Questions and answers on a nanobody against a Prolyl-tRNA synthetase associated domain-containing protein

The target is the Prolyl-tRNA synthetase associated domain-containing protein from Alphaproteobacteria, and the sequence shown may be one domain of it.
Target sequence: MSEEALRAAFADHGLAWNVLEHPAVFTVEESAAIHDALPGAHTKNLFLKDAGGAFWLVTVDHARRVDLKALAVAIGARKLSFGKAGDMERLLGVTPGSVTPLAAINDREGRVRVVLDAGLAEAARVNVHPLRNTATVGLPGRALLGLLADWGHEPLVATIPERAFAPPGAGAEQDAKFVPDTGGKSD
Starting nanobody, with residues numbered sequentially along the chain: DVQLVESGGGLVQAGGSLGLSCAASGTDYDALRRGWYRQAPGKQREMVATSTYDGEIYYADSAKGRFTISRDNAKNTVYLQMNSLKPEDTAVYYCNYIGYGEDVDIEQYWGQGTQVTVSS

Modelled complex:
Amino acid sequence: MSEEALRAAFADHGLAWNVLEHPAVFTVEESAAIHDALPGAHTKNLFLKDAGGAFWLVTVDHARRVDLKALAVAIGARKLSFGKAGDMERLLGVTPGSVTPLAAINDREGRVRVVLDAGLAEAARVNVHPLRNTATVGLPGRALLGLLADWGHEPLVATIPERAFAPPGAGAEQDAKFVPDTGGKSD
Amino acid sequence: DVQLVESGGGLVQAGGSLGLSCAASGTDYDALRRGWYRQAPGKQREMVATSTYDGEIYYADSAKGRFTISRDNAKNTVYLQMNSLKPEDTAVYYCNYIGYGEDVDIEQYWGQGTQVTVSS
Repeated sequence: MSEEALRAAFADHGLAWNVLEHPAVFTVEESAAIHDALPGAHTKNLFLKDAGGAFWLVTVDHARRVDLKALAVAIGARKLSFGKAGDMERLLGVTPGSVTPLAAINDREGRVRVVLDAGLAEAARVNVHPLRNTATVGLPGRALLGLLADWGHEPLVATIPERAFAPPGAGAEQDAKFVPDTGGKSD
Repeated sequence: DVQLVESGGGLVQAGGSLGLSCAASGTDYDALRRGWYRQAPGKQREMVATSTYDGEIYYADSAKGRFTISRDNAKNTVYLQMNSLKPEDTAVYYCNYIGYGEDVDIEQYWGQGTQVTVSS
């Protein structure tokens, strides 16, 4: 539940606790310095609920554009939607913006199904939050699987499908969404 | 998609006060961060104040002690109370919303902007 418990688990697995402290970050621009300072794969983490009432924690590369319908098929979930903040706090002990696969330490009964993208599972270094959005720590993808197993999880390792890119003429690219324009959607 | 409605701008004398508000609609999900930015003529847009879901608040140095950001999550509204206004606070003020979009990506939304003019 605490950062101390994570640090102990890293030590038990022979993992260095090389934490980078930083301000809370959410956008590509805000994350750029972190990405430049830390080698390895950077992640985004999705807390989801399916129509059958199952909860899912899905970790993918930070740049992956995820299609929830295709994801549901790939992982064997019923129709997916975003899980609510109250459920993530209750089940994983984290809040929006701080979701991480390491939050499974707070779910010893395995109430949340964990999914890790196959590329991340094979990565030499995966960068994740240590239960807060003001720090980042790295570990091998296979070591992450080992920690999850110690916490009573059997994570699904799968190739997560990517949503097809929409042509720029139909709408703004993701980078254009951060241009300071007026009104509505940020393009 | 998220829609943002700003209000509260206008003309005020130096030393006066204004309150800005920005209501968000078109989403079922909590914002990761809300905020206020401003852009004076010929300058880049700059952060004024932000508030995260966890209640972390950041102010620009120029705003500290004079401006207060607050949120009403039930109304999905963020506020900026501006006191002791100075002519250099004259700018278009934009509300900022960061949250999840339809493609499970973090997206950034901006209001249309509201003019604040501080006369000497």
All structures and binding effects described here are computed, not measured, and any of them could be wrong.

1. Q: I'm worried I106S + Y109Q might wreck binding. Should I be? Both residues are in the binder's CDR3, where I106 lightly touches the target's F26 and Y109 lightly touches its S186.
A: Yes, binding is predicted to worsen. The model finds no reliable placement for this mutant, so its new contacts are unknown. The old contacts were slight and don't explain the drop. Neither substitution is kept.

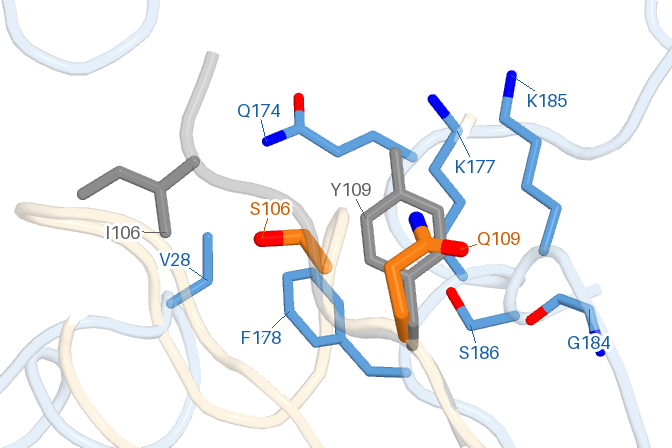
I106S and Y109Q laid onto the earlier design's pose, with the old side chains in gray, the new ones in orange and target residues including F178, K185 and S186 in blue. These views use one predicted model apiece and draw its polar contacts as dashes; the discussion ignores those that don't recur across predictions.

2. Q: If we introduced D30L + D103L, should we expect the binder to improve? In CDR1, D30 makes slight contact with the target's A85. In CDR3, D103 sits against the target's R163 and forms a salt bridge with it.
A: No, expect a decline. The mutant's pose is too uncertain to read. A likely contributor is D103L, since leucine has no charge to pair with R163, but the two substitutions were not separated. The best design so far stays the same.

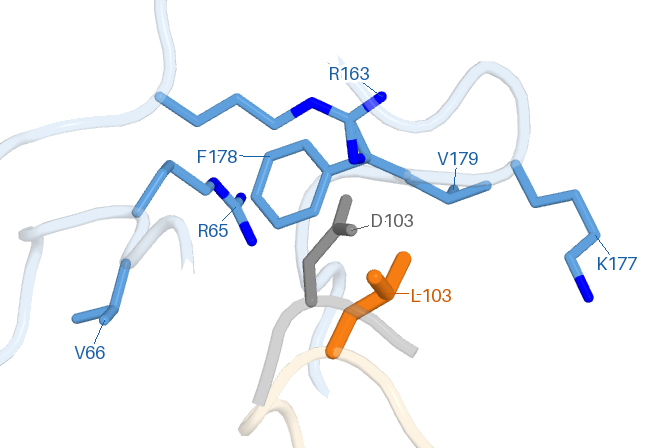
D103L near the target's R65, V66 and R163.

3. Q: Describe the binding consequence of the R33L + D103Y mutant. R33, in CDR1, lies against the target's F26 and forms a salt bridge with its E30, while D103 pairs with R163 as before.
A: Decline, by prediction. No trustworthy pose comes back. Both new side chains are uncharged, so both salt bridges would be lost, which probably hurts. The mutant is set aside.

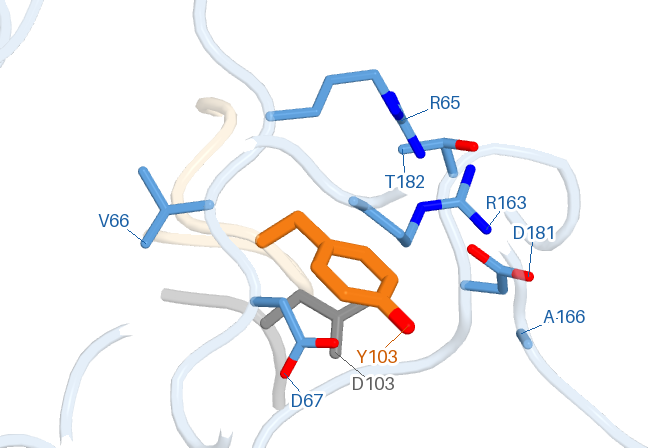
D103Y near the target's R65, D67 and R163.

4. Q: Assess whether the D103T + Q108I mutant is likely to gain or lose affinity for the target. D103 holds its salt bridge to the target's R163, and Q108, also in CDR3, only brushes T27.
A: Likely to lose affinity, according to the model, which cannot place the mutant with confidence. Threonine is polar but neutral, so it cannot replace the charge pairing with R163. That may be part of the reason, though Q108I changed too. Neither substitution carries forward.

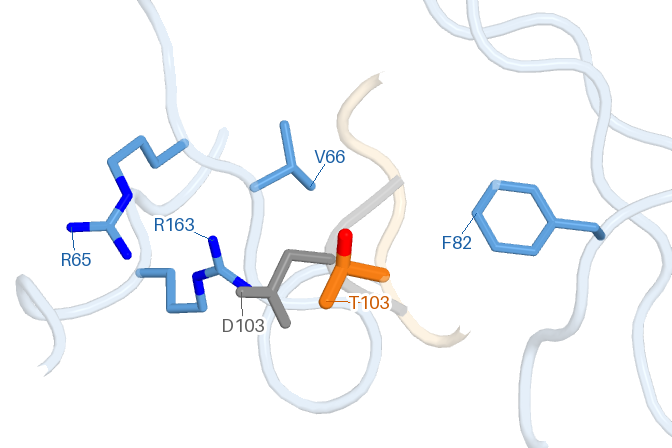
D103T near the target's V66, F82 and R163.

5. Q: Does L32F + Q108E cost us anything in binding to the target? L32, in CDR1, rests against the target's F26 and P96. Q108, in CDR3, has only a slight contact with T27.
A: No, a gain in binding is predicted. F32 keeps F26 and P96 and adds G97, while E108 has no lasting contact with the target. Elsewhere, Y100 now reaches the target's L46, and V104 forms a hydrogen bond to K44 through its own backbone. Phenylalanine's larger nonpolar surface may help, but the pair was tested together. Both substitutions are kept, and this becomes the best design so far.

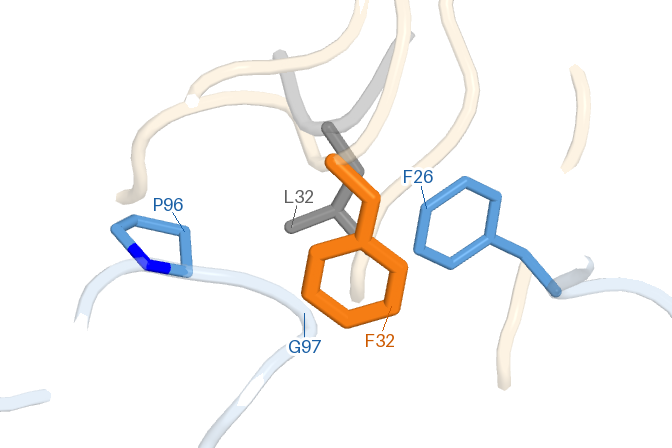
L32F near the target's F26, P96 and G97.

6. Q: Is T52L + D54H + E56W + D103Y expected to increase the affinity of the binder for the target? In CDR2, T52 sits against the target's F26, D54 hydrogen-bonds to T95 and S98, and E56 grazes T134. In CDR3, D103 lies against R163.
A: No; a large decrease is expected. The mutant has no dependable pose. Losing the negative charge of D103 beside the positive R163 may contribute, but four substitutions at once leave the blame unassigned. All four are dropped.

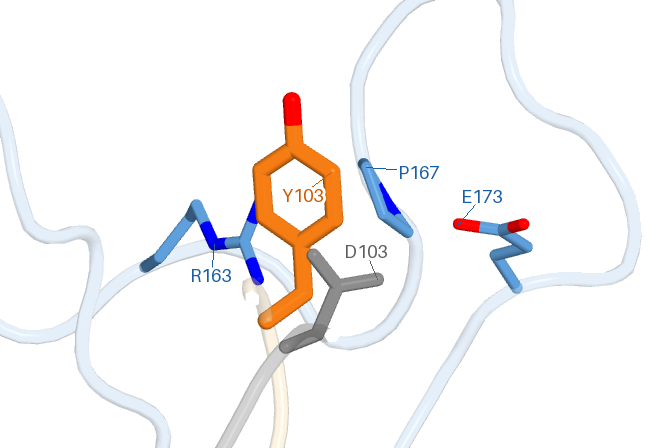
D103Y near the target's R163, P167 and E173.

7. Q: I'm worried Y29D + D54N + Y100K + D105Y might wreck binding. Should I be? Y29 in CDR1 lies on the target's F82, and D54 in CDR2 hydrogen-bonds to T95 and S98. In CDR3, Y100 covers K44, L46 and F82, and D105 lightly touches K44 and R65.
A: Yes, binding is predicted to worsen greatly, and the model settles on no clear pose. Y100K would put a positive charge near the target's own positive K44, a plausible source of repulsion, though any of the four could matter. The best design so far is unchanged.

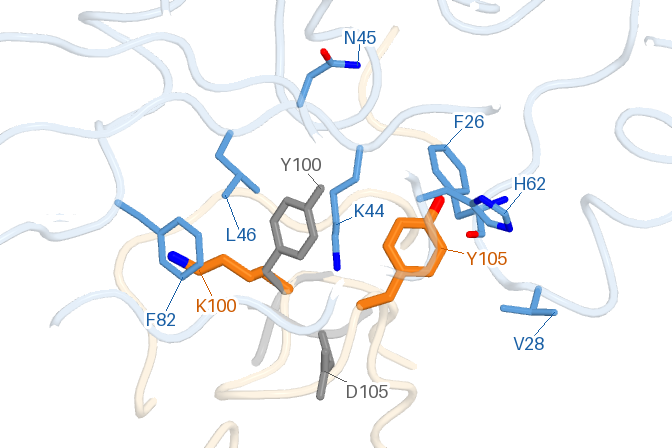
D105Y and Y100K laid onto the earlier design's pose, near the target's K44, L46 and F82.

8. Q: If we introduced I98Y + I106Y, should we expect the binder to improve? Both are CDR3 residues. I98 rests against the target's F26 and T27, and I106 also rests against F26.
A: No, expect a steep decline in predicted binding. The new contacts can't be read, because the pose is unreliable. Tyrosine is bulkier than isoleucine and carries a polar hydroxyl, so two of them may not suit the space around F26. The isoleucines stay.

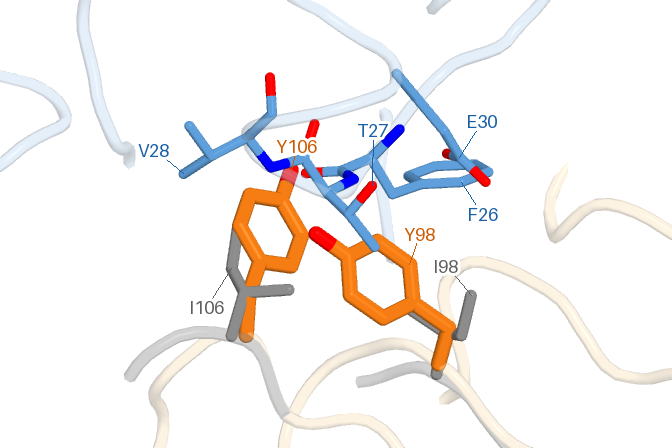
I106Y and I98Y laid onto the earlier design's pose, near the target's F26, T27 and E30.

9. Q: Describe the binding consequence of the F32W + D105N mutant. F32 sits against the target's F26, P96 and G97, and D105 has light contact with K44 and R65.
A: Decline, and a large one, as modelled. The mutant's pose is unresolved. Asparagine lacks the negative charge that suits K44 and R65, and tryptophan is larger than phenylalanine; either could be at fault. Neither is adopted.

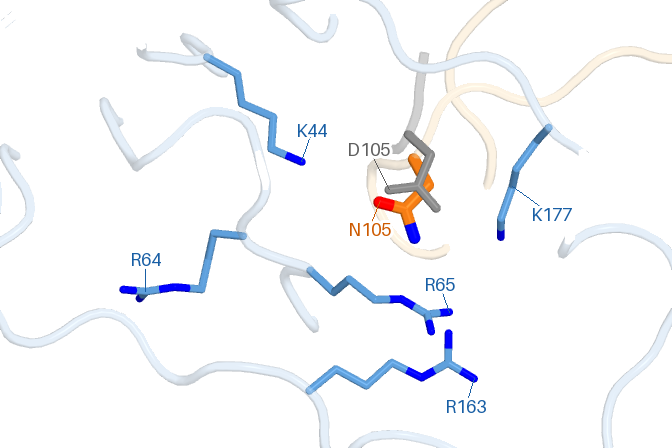
D105N near the target's K44, R65 and R163.

10. Q: Assess whether the D28Q + Y29L + F32L + E56Q mutant is likely to gain or lose affinity for the target. D28 forms a salt bridge with the target's K84, Y29 lies on F82, F32 covers F26, P96 and G97, and E56 grazes T134.
A: Likely to lose affinity, and by a wide margin, the model predicts. It gives no firm pose. F32L returns the smaller leucine, which may cost contact surface, but three other substitutions came with it. None is carried forward.

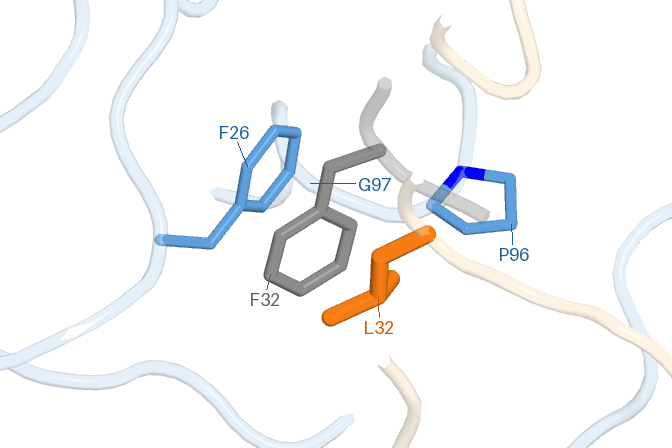
F32L near the target's F26, P96 and G97.

11. Q: Does F32Y + Y100V cost us anything in binding to the target? F32 sits against the target's F26, P96 and G97, and Y100 against K44, L46 and F82.
A: Yes, a heavy loss of binding is predicted, with no pose solid enough to interpret. Valine is smaller than tyrosine and not aromatic, so Y100V probably gives up surface over L46 and F82. F32Y may matter as well. The best design so far keeps F32 and Y100.

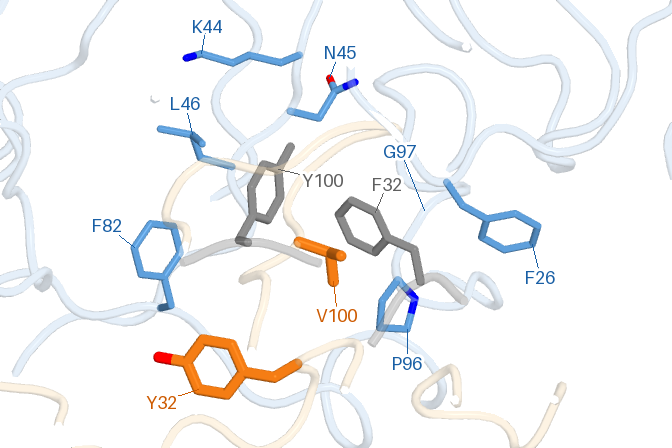
Y100V and F32Y near the target's F26, L46, F82 and P96.

12. Q: Is Y29R + D30I + F32V + D103P expected to increase the affinity of the binder for the target? Y29 lies on the target's F82, D30 on A85, F32 on F26, P96 and G97, and D103 on R163.
A: No; a large decrease is expected. The model offers no usable pose. F32V shrinks a nonpolar contact and D103P removes a charge facing R163, and both are reasonable suspects among the four. The mutant is discarded.

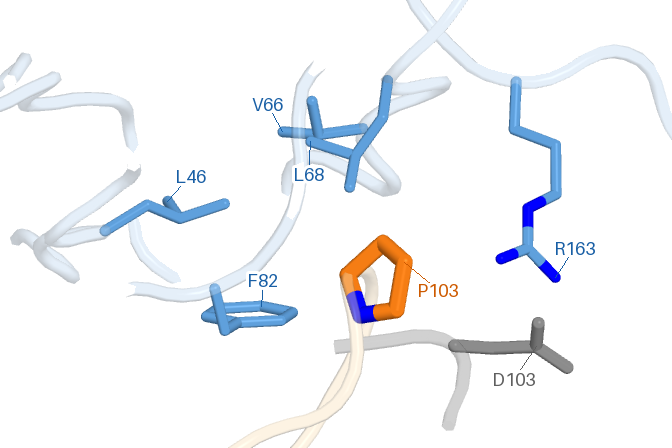
D103P near the target's V66, F82 and R163.

13. Q: I'm worried F32K + Y109F might wreck binding. Should I be? F32 rests against the target's F26, P96 and G97, while Y109 has no lasting contact with the target.
A: Yes, binding is predicted to worsen sharply, and the pose can't be trusted. F32K places a charged side chain where the neighbors F26 and P96 are nonpolar, which is the likelier problem, though Y109F was not tested apart from it. Both are rejected.

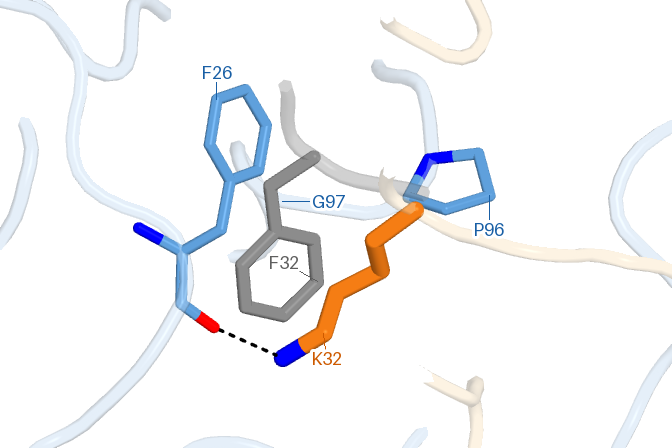
F32K near the target's F26, P96 and G97.

14. Q: If we introduced D30S + R33L + Y53R + Y109G, should we expect the binder to improve? D30 lies against the target's A85. R33 touches F26 and forms a salt bridge with E30. Y53, in CDR2, covers A85, T95 and P96, and Y109 has no steady contact.
A: No, expect a decline, predicted to be large. No convincing pose emerges. R33L removes the charge that pairs with the target's E30, a probable part of the loss, but the four were not separated. The best design so far stands.

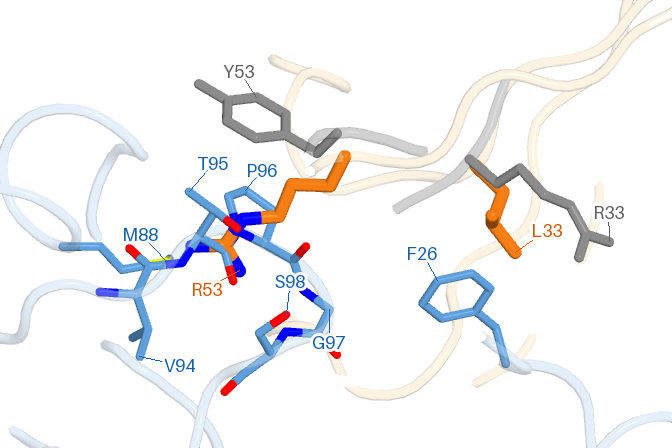
Y53R and R33L laid onto the earlier design's pose, near the target's F26, T95, P96 and G97.

15. Q: Describe the binding consequence of the D30Y + R33Y mutant. D30 lies against the target's A85, and R33 touches F26 and forms a salt bridge with E30.
A: Decline, as predicted. Here the contacts can be read. Y30 sits against K84, A85 and P96, and its side chain hydrogen-bonds to the backbone of G83. Y33 touches F26 and G97, and hydrogen-bonds to N133 and to the backbone of G97. The binder shifts, however: F32 and T52 leave F26, and Y53 leaves T95, while Y37 gains T27 and E30 and T50 gains F26. The neutral Y33 cannot keep the salt bridge to E30, which may outweigh the new contacts. Neither substitution is kept.

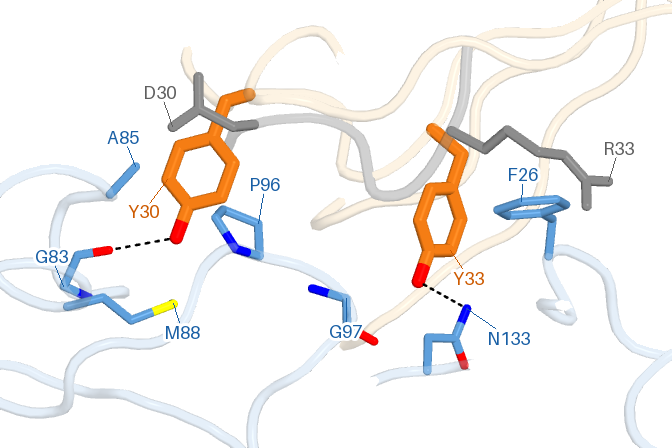
R33Y and D30Y near the target's F26, G83, A85, G97 and N133.

16. Q: Assess whether the Y29S + Y100W mutant is likely to gain or lose affinity for the target. Y29 lies on the target's F82, and Y100 covers K44, L46 and F82.
A: Likely to gain affinity, and by a large predicted margin. S29 still touches F82, and W100 still covers K44, L46 and F82. The side chain of D30 now also hydrogen-bonds to the backbone of the target's A85. Tryptophan's larger aromatic surface may strengthen the hold on L46 and F82, though the two substitutions were not tested apart. Both are kept in the new best design so far.

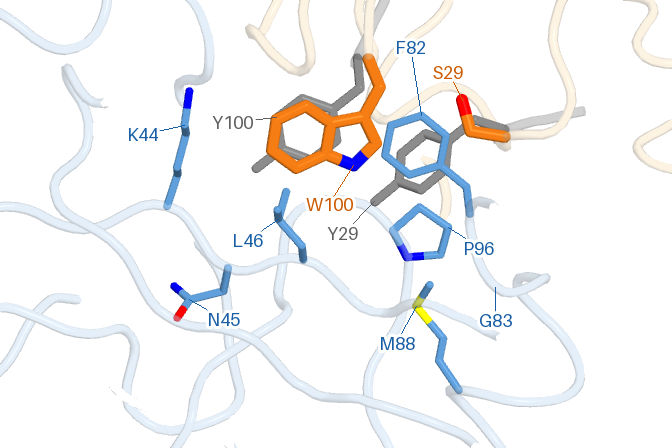
Y100W and Y29S near the target's K44, L46, F82 and G83.

17. Q: Does D28Y + E102L cost us anything in binding to the target? D28 hydrogen-bonds to the target's K84 through its own backbone, and E102, in CDR3, lightly touches R163.
A: Yes, a severe loss of binding is predicted, and the mutant's pose is unclear. E102L removes a negative charge near the positive R163, which may contribute, but the earlier contact was slight and D28Y changed too. Both are left out.

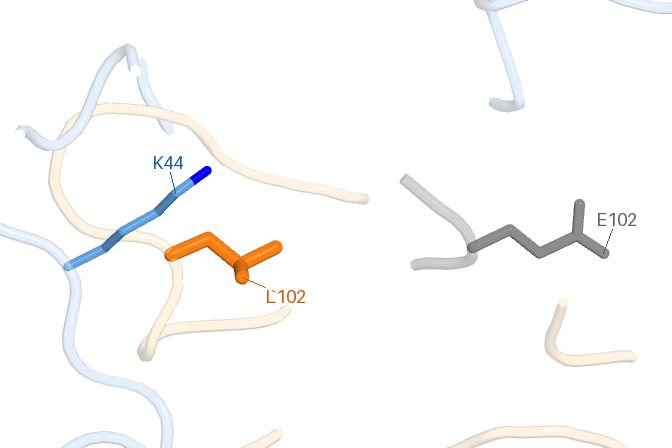
E102L laid onto the earlier design's pose, near the target's K44.

18. Q: Is D28T + R34M + Y53W + V104A expected to increase the affinity of the binder for the target? D28 makes its backbone hydrogen bond to the target's K84, and R34, in CDR1, has no steady contact. Y53 covers A85, T95 and P96. V104 makes a backbone hydrogen bond to K44 and rests against L46, V66, L68 and F82.
A: Yes, an increase is expected. T28 now only grazes F82, and M34 still has no steady contact. W53 keeps A85, T95 and P96. A104 keeps its backbone hydrogen bond, L46 and V66, but gives up L68 and F82. D105 gains a salt bridge with R163, while D54 no longer sits against T95. The larger aromatic W53 may help, but no single substitution can be credited. All four are kept.

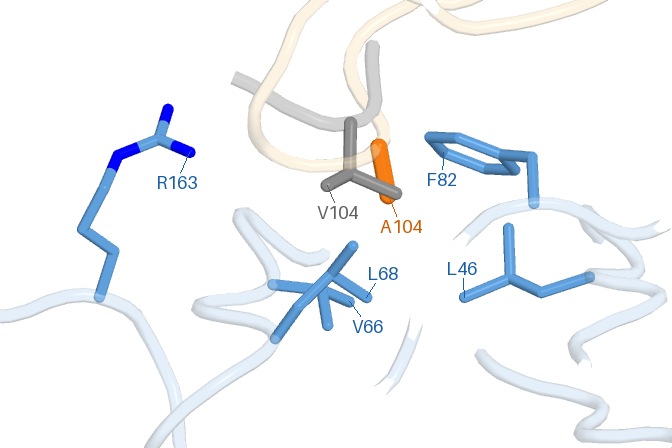
V104A near the target's L46, V66, F82 and R163.

Q: Which design ends up as the overall best?
A: The last mutant, which combines D28T, Y29S, L32F, R34M, Y53W, Y100W, V104A and Q108E. It is predicted to bind far better than the starting nanobody, and its modelled pose is confident.
Final nanobody sequence: DVQLVESGGGLVQAGGSLGLSCAASGTTSDAFRMGWYRQAPGKQREMVATSTWDGEIYYADSAKGRFTISRDNAKNTVYLQMNSLKPEDTAVYYCNYIGWGEDADIEEYWGQGTQVTVSS

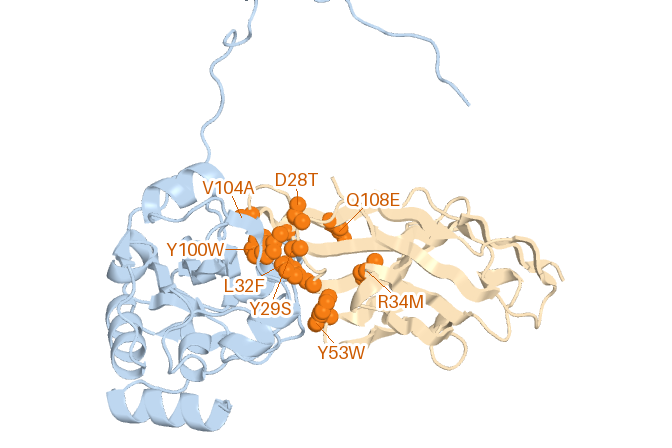
The whole final complex, with the target in pale blue, the binder in pale orange and the side chains that differ from the start as orange spheres.

Q: What does this target want from a binder?
A: The predictions favor large aromatic side chains at three places: F32 against the target's F26, P96 and G97; W53 against A85, T95 and P96; and W100 against K44, L46 and F82. Size is not everything, since F32W appeared in a mutant that fared far worse, as did F32Y, F32L, F32V and F32K. I98 also suits F26 as a nonpolar contact.

They also favor matched charges. R33 faces the target's E30, and both leucine and tyrosine there came with losses. D103 faces R163, and every neutral replacement tried came with a loss. D105 pairs with K44 and R163 in the final model, and its two neutral replacements fared badly too. D30 is best left alone on present evidence. Positions 28 and 29 tolerate small polar residues, at least alongside the other changes.

What to avoid, then, is a positive charge at 32, 53 or 100, or the loss of charge at 33, 103 or 105. Most of these substitutions were tested in company, so each lesson is a well-supported suspicion rather than an isolated effect.